Target, a DUF1007 family protein from Cardiobacterium: MKTPLLLLLYPALALAHPHQWIDLRITPETDASGALIALHESWEFDPYSSEVLLQRNQDAVALAQFKKDIDQFFADQRGFTYSQTLTFAAPRDTKIDTSGGILRYHYTLPLTQPARGALQFKIYENSYYMDVTYAADQTKQWDNGCRLTIREANPSAEEEELAASFDQNAQAPAGLGAVFAQTSELQCSE

Starting nanobody, numbered sequentially along the chain: QVQLQESGGGLVQAGGSLRLSCAASGRTDSIKAVGWFRQAPGKEREFVAAVFWRFGFTYYADSVKGRFTISRDNAKNTVFLQMNSLKPEDTAVYYCAGQLENRYLDKPEDYDYWGKGTQVTVSS

Computed backbone of the complex, before any changes:
Amino acid sequence: MKTPLLLLLYPALALAHPHQWIDLRITPETDASGALIALHESWEFDPYSSEVLLQRNQDAVALAQFKKDIDQFFADQRGFTYSQTLTFAAPRDTKIDTSGGILRYHYTLPLTQPARGALQFKIYENSYYMDVTYAADQTKQWDNGCRLTIREANPSAEEEELAASFDQNAQAPAGLGAVFAQTSELQCSE
Amino acid sequence: QVQLQESGGGLVQAGGSLRLSCAASGRTDSIKAVGWFRQAPGKEREFVAAVFWRFGFTYYADSVKGRFTISRDNAKNTVFLQMNSLKPEDTAVYYCAGQLENRYLDKPEDYDYWGKGTQVTVSS
């Protein structure tokens, strides 16, 4: 299939990658010792994408199929890059929230082993079809002792031109999304 | 906690050009997009152009497409609106606005911070 199911048909807005914009929110979950054991992720779609996707999926049968399609899309295209070895179990508690006409996709991503110390990572969509950035209201300190620092991406002019060369039907290289991803550092107690 | 300051307005003859600037200060790392709007006397505020803060992707109202160019200089926290081939109907107060979340680019109610405006007058 040449066209992804989440494709936004709004040619005046995005003629090249990216075609969708995500406000990302994360919440770290710790065990009693303060080690990180899971991340809760919330991916909020821009209103142009939300409007198109929700208009196409209004009845219960269509919405059920859409949930299956978005689950598969995130399983295939959600990218993570880590500075240390981390292993995740399958996502749990996947759900769609459509309140206010905005599409939000949520899940919990458990670690197979608790993690301590400073963890450095990127969260992105693999092909850069979606530009993923933290929401302005992203919490950066939690009562469980976790602290998040966010650093902006610094792509070269050549990398920006490469992204601009891919229209909605082109296949971008795997990992293009990481080039434009913000770098996160999360530390949950020592 | 974001402040926006427009400059570069003035009087110009039809067919002429002006370059508007919008300088942002404060917590500018929270901005997702900057838009330009304009308001002529007796009319509602209307969308002109917007640019995404991170990577310079742009969007234009049909009425200015091909004549106006929006751009950004993130090193100086400044957004520009280059206005060419100006017409008397471009006469308005021009406002820059900042958006903190991915919202509609052409709706004034979706912008969180606003400048005070700069007058552009195009004489025939």

The site is rich in acidic residues. Target strands supply W21, D23, R25, E44, D131 and T133, helices supply P47, Y48, E51 and F180, and loops add D46 and E152. All structures and binding outcomes here are computed, and none has been measured. Each design mutates the best one so far, called the baseline.

## Design 1: L105P

Q: Suppose we introduce L105P in CDR3. What happens to predicted binding?

A: It decreases. The binder's L105 backbone hydrogen-bonds to target Y48, whereas the proline variant cannot be placed reliably. Proline lacks an amide hydrogen and restricts the backbone, which may disrupt that bond.

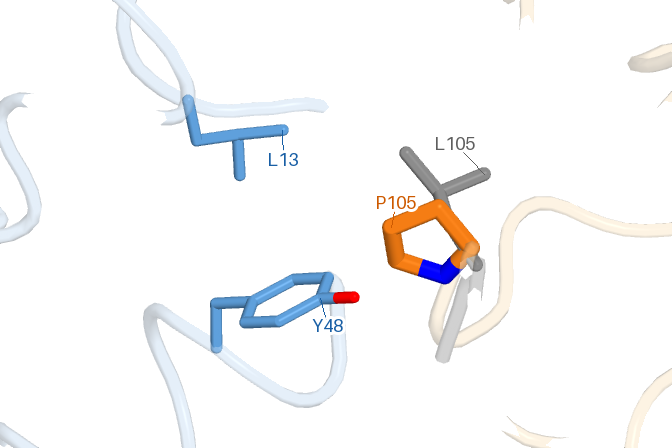
L105P overlaid on the earlier pose near L13 and Y48, with the old side chain gray, the new one orange and target residues blue. Throughout, dashed lines are the polar contacts of just the one model drawn; some don't hold up in repeat predictions, and the text doesn't count them.

## Design 2: R54M

Q: True or false: R54M in CDR2 weakens predicted binding.

A: True. The binder's R54 forms salt bridges with target D131 and E152, rests against T133 and hydrogen-bonds to the F180 backbone. Methionine leaves the pose uncertain, probably because it offers those acids no charge.

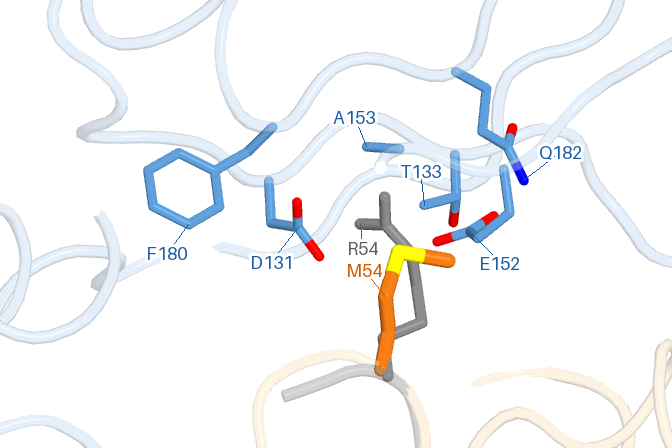
R54M overlaid on the earlier pose near D131, T133, E152 and F180.

## Design 3: F55L

Q: Where does F55L in CDR2 land relative to the baseline?

A: About on par in predicted binding. Phenylalanine lies against target P155 and F180, and leucine against Y128 and F180. The aromatic ring seems dispensable, and the baseline stays.

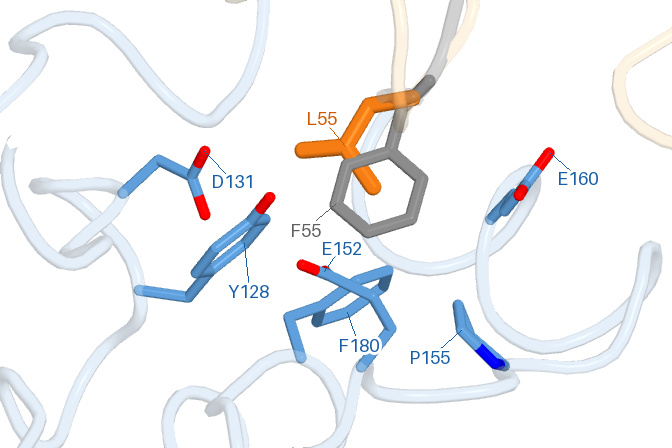
F55L near Y128, P155 and F180.

## Design 4: N102D

Q: Would N102D in CDR3 hurt binding?

A: Yes, it is predicted to. The binder's N102 nestles among target W21, D23 and D46, hydrogen-bonding to D23 through both side chain and backbone. Aspartate yields no dependable pose, plausibly because it replaces a hydrogen-bond donor with negative charge beside acids.

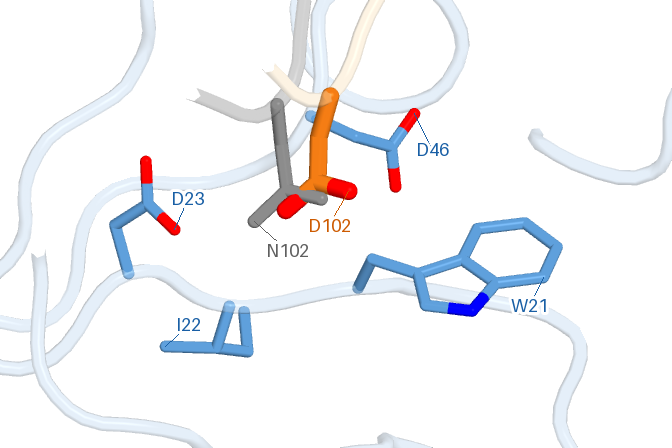
N102D near W21, D23 and D46.

## Design 5: F52R

Q: What happens to binding if we introduce F52R in CDR2?

A: Predicted binding increases greatly, making this the baseline. Both side chains contact target W21, so the contacts alone don't explain the gain. A flexible, positive side chain may suit the tryptophan ring and the acidic surroundings.

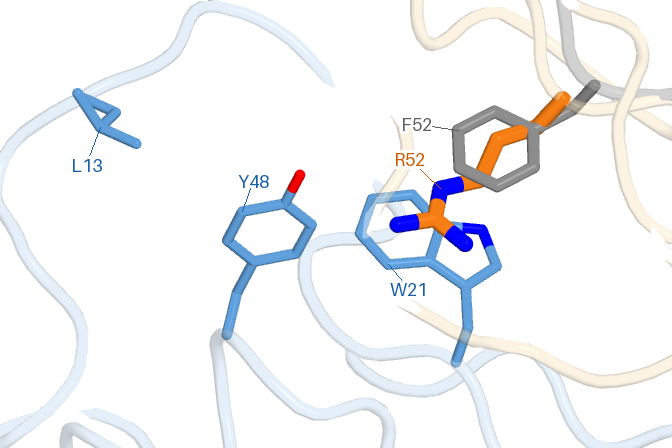
F52R near L13, W21 and Y48.

## Design 6: E101S

Q: True or false: with E101S in CDR3, predicted binding falls below the baseline.

A: False; it improves, and E101S is kept. Glutamate forms a salt bridge with target R25 but sits near the acidic D23, E44 and D137. Serine only grazes D23. Relieving the repulsion apparently outweighs losing the bridge.

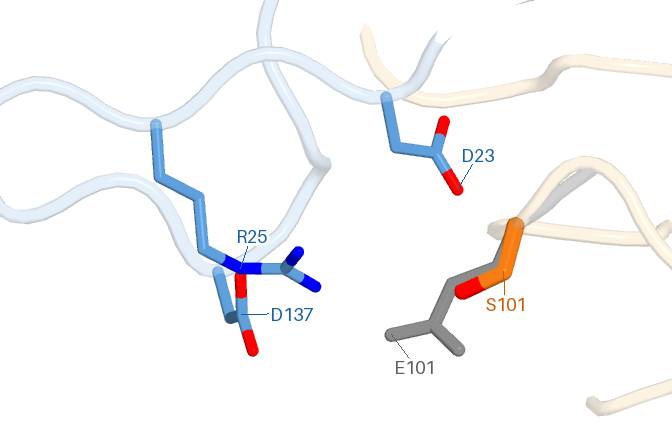
E101S near D23, R25 and D137.

## Design 7: F57V, Y59Q and N102K

Q: Where does a design combining F57V and Y59Q in CDR2 with N102K land?

A: Far below the baseline in predicted binding. Beforehand, the binder's F57 contacts target P18 and W21, Y59 brushes W21, and N102 hydrogen-bonds to D23. Afterwards, no pose is trustworthy. This design cannot apportion blame among its mutations.

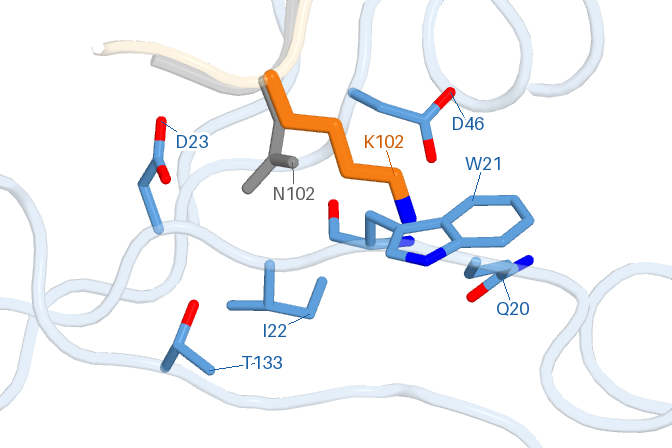
N102K overlaid on the earlier pose near W21, D23 and D46.

## Design 8: R52K

Q: Would R52K hurt binding?

A: No, it is predicted to help, and lysine joins the baseline. Position 52 still meets target W21. Elsewhere, the binder's F57 gains target L13 and A14 and its Y59 gains L13, while its F55 loses Y128. The slimmer cation may let CDR2 settle more snugly.

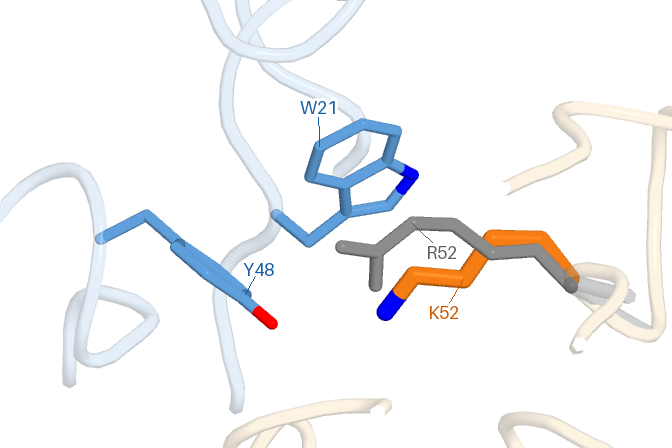
R52K near W21 and Y48.

## Design 9: K52P

Q: Suppose we introduce K52P. What happens to predicted binding?

A: It drops sharply, although proline still touches target W21 and the binder's F55 gains target E160. Lost charge or a constrained backbone could be responsible.

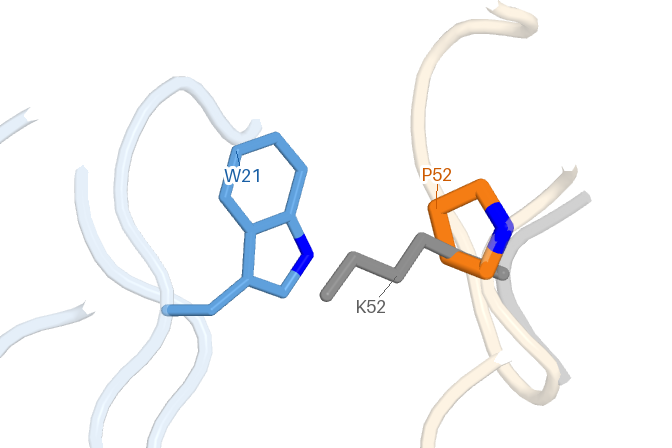
K52P beside W21.

## Design 10: S101K

Q: True or false: S101K binds less well than the baseline.

A: True, according to the prediction. Serine lightly touches target D23, whereas lysine brings positive charge near target R25. Repulsion is the likely cost, even on this largely acidic surface.

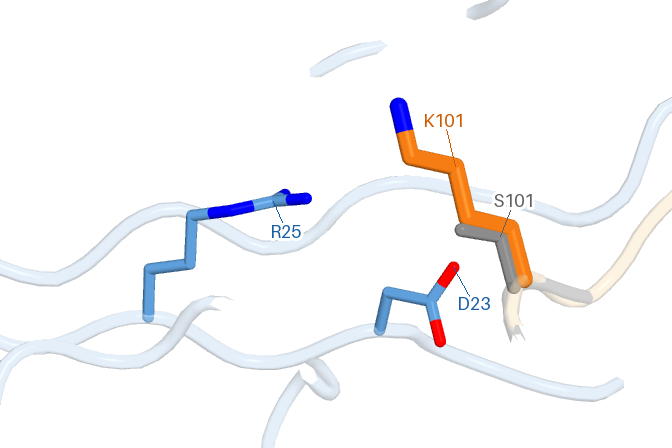
S101K near D23 and R25.

## Design 11: F55G

Q: Where does F55G land relative to the baseline?

A: Roughly level in predicted binding, so it isn't kept. Glycine gives up target P155 and F180 and just skims P18. The binder's R54 gains packing with target D131, while its Y59 loses L13 and its D29 approaches the like-charged E152. The side chain at 55 appears to add little overall.

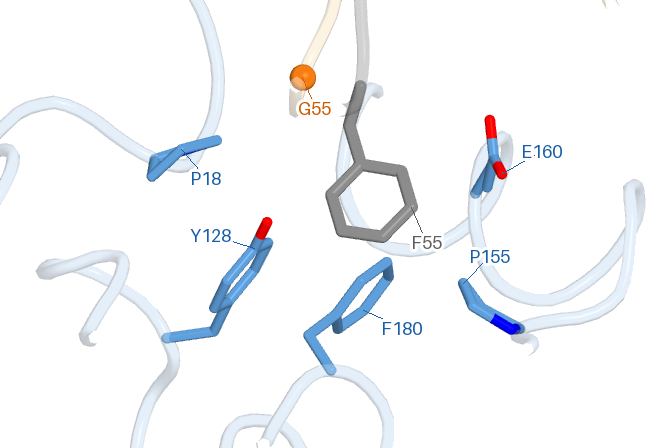
F55G near P18, P155 and F180.

## Design 12: K52H

Q: Would K52H hurt binding?

A: Yes, the predicted loss is large. Histidine still contacts target W21, so contacts don't explain it. Like phenylalanine and proline, it is a ring with little or no charge, suggesting that a long, positive side chain matters here.

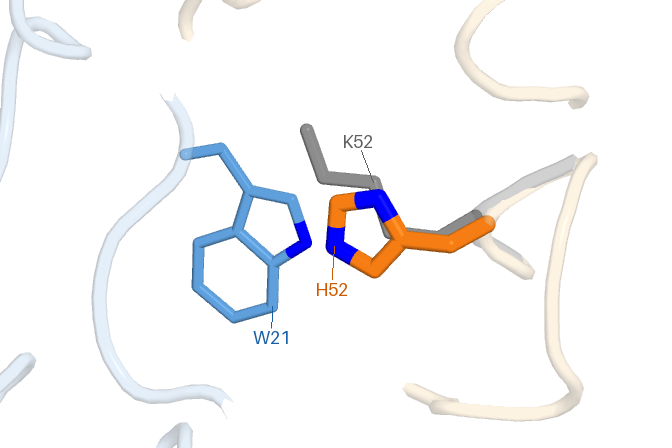
K52H beside W21.

## Design 13: L105Y

Q: What happens to binding if we introduce L105Y?

A: Predicted binding falls steeply. Tyrosine rests against target Y48, but position 105 loses its backbone hydrogen bond to that residue. The binder's D106 bonds to Y48 instead, its F57 trades target L13 and A14 for P18, and its Y59 loses L13. The bulky ring may shift the whole fit.

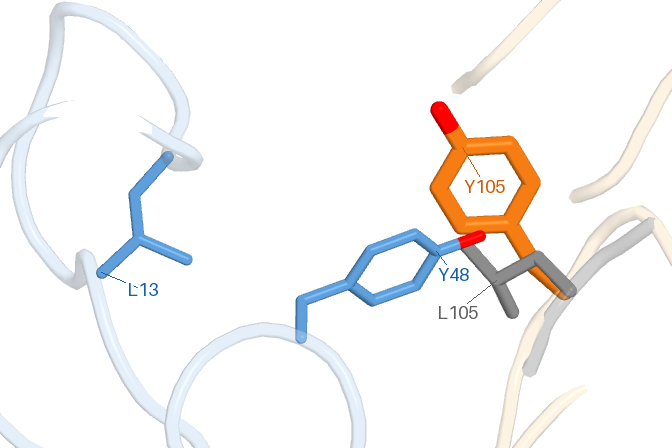
L105Y near L13 and Y48.

## Design 14: N102K

Q: True or false: N102K alone weakens predicted binding.

A: True, and severely. Asparagine contacts target W21 and hydrogen-bonds to D23, while lysine leaves the pose unresolved. This mutation could therefore account for Design 7. Since aspartate also loses ground, the position seems to need a compact, neutral amide.

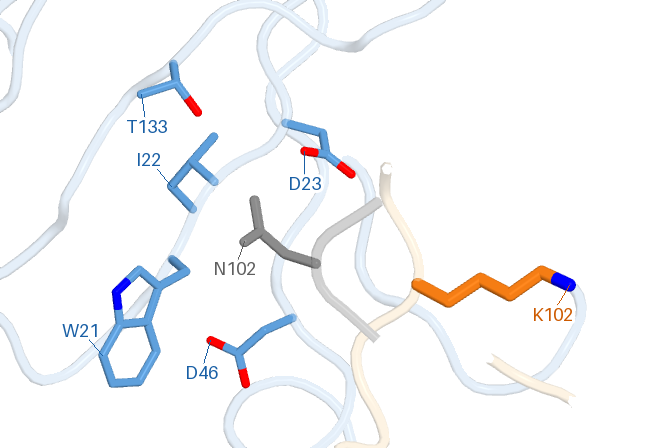
N102K overlaid on the earlier pose near W21, D23 and D46.

## Design 15: S101R

Q: Where does S101R land relative to the baseline?

A: Below it in predicted binding. Serine's light contact with target D23 gives way to a positive charge near target R25. As with lysine, repulsion is a reasonable explanation.

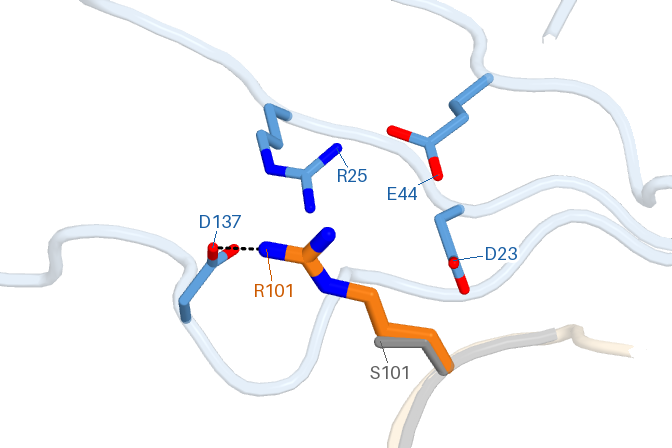
S101R near D23, R25, E44 and D137.

## Design 16: R54V

Q: Would R54V hurt binding?

A: Yes, it is predicted to hurt badly. Arginine reaches target D131, E152 and the F180 backbone, and with valine the binder has no convincing placement. Like methionine, valine cannot supply those polar interactions, which probably anchor CDR2.

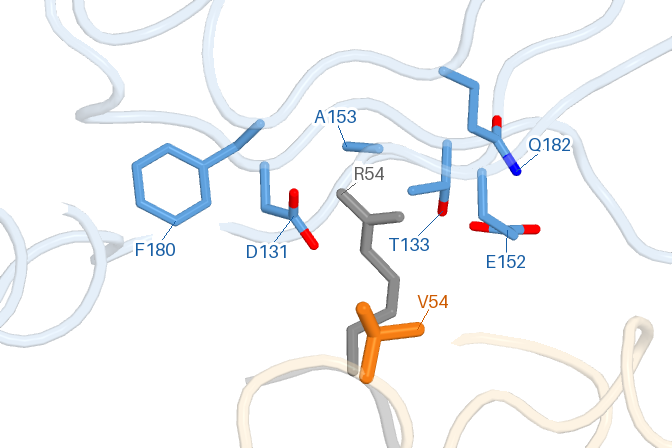
R54V overlaid on the earlier pose near D131, E152 and F180.

## Design 17: W53R, F55G and S101N

Q: Suppose we introduce W53R and F55G in CDR2 together with S101N. What happens to predicted binding?

A: It increases, and all three enter the baseline. Neither residue at 53 makes a lasting target contact. G55 gives up target P155 and F180, only brushing P18 and Y128. Where serine grazes target D23, N101 lies against D23 and A135 and hydrogen-bonds to the A136 backbone.

The binder's R54 gains a backbone hydrogen bond to target W21 but loses its salt bridge with E152, which the binder's D29 now touches despite their like charges. N101 is a plausible contributor, and F55G alone changes little, but no design isolates the source of the gain.

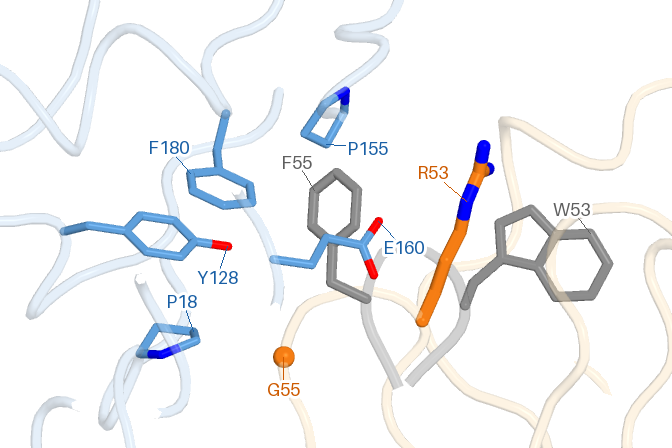
F55G and W53R, with target P18, Y128, P155 and F180.

## Design 18: K32Y, G55V and R103K

Q: True or false: combining K32Y in CDR1, G55V and R103K in CDR3 lowers predicted binding.

A: True. Y32 keeps lysine's hydrogen bond to the target Y134 backbone and adds one to Q182, but loses the D23 salt bridge and merely rests against T133 instead of bonding to it. K103 loses arginine's salt bridge with target E44 and only skims P47 and Y48.

V55 fits against target P18, Y128 and F180. The binder's R54 regains target E152 as D29 leaves it, but loses its bond to W21. The missing salt bridges at 32 and 103 may explain the decline, though neither mutation is tested alone.

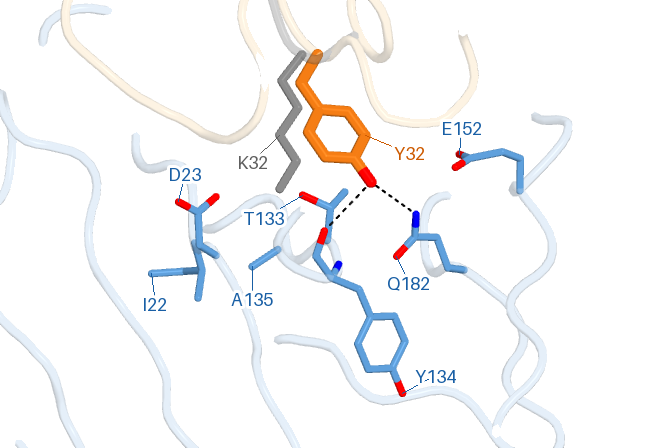
K32Y near D23, T133, Y134 and Q182.

## What the target favors

The best design is Design 17, which differs from the start by F52K, W53R, F55G and E101N. It is predicted to bind far better, with a confidently modelled interface.

Final sequence: QVQLQESGGGLVQAGGSLRLSCAASGRTDSIKAVGWFRQAPGKEREFVAAVKRRGGFTYYADSVKGRFTISRDNAKNTVFLQMNSLKPEDTAVYYCAGQLNNRYLDKPEDYDYWGKGTQVTVSS

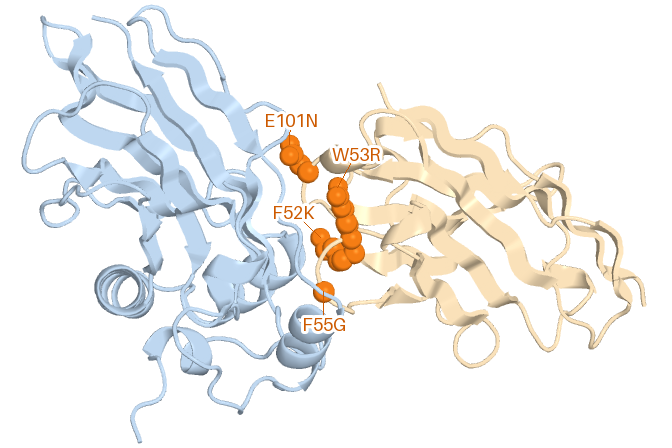
The final complex, with the target pale blue, the binder pale orange and side chains that differ from the start as orange spheres.

In CDR2, the predictions favor a long, positive side chain at 52 against target W21, with lysine the best tried, and arginine at 54 to reach target D131 and the F180 backbone. Position 55 tolerates leucine or glycine.

In CDR3, they favor a small, neutral, polar residue at 101, between target D23 and R25, asparagine at 102 to bond with D23, and leucine at 105, whose backbone bonds to Y48. The binder's K32, F57, R103 and Y104 also hold the modelled interface, meeting target D23, W21, E44 and E51 respectively, though none is tested singly.

The predictions disfavor rings at 52, hydrophobic replacements at 54, either charge at 101 or 102, and proline or tyrosine at 105. Even on this acidic site, positive charge appears to help only where the neighboring residues suit it.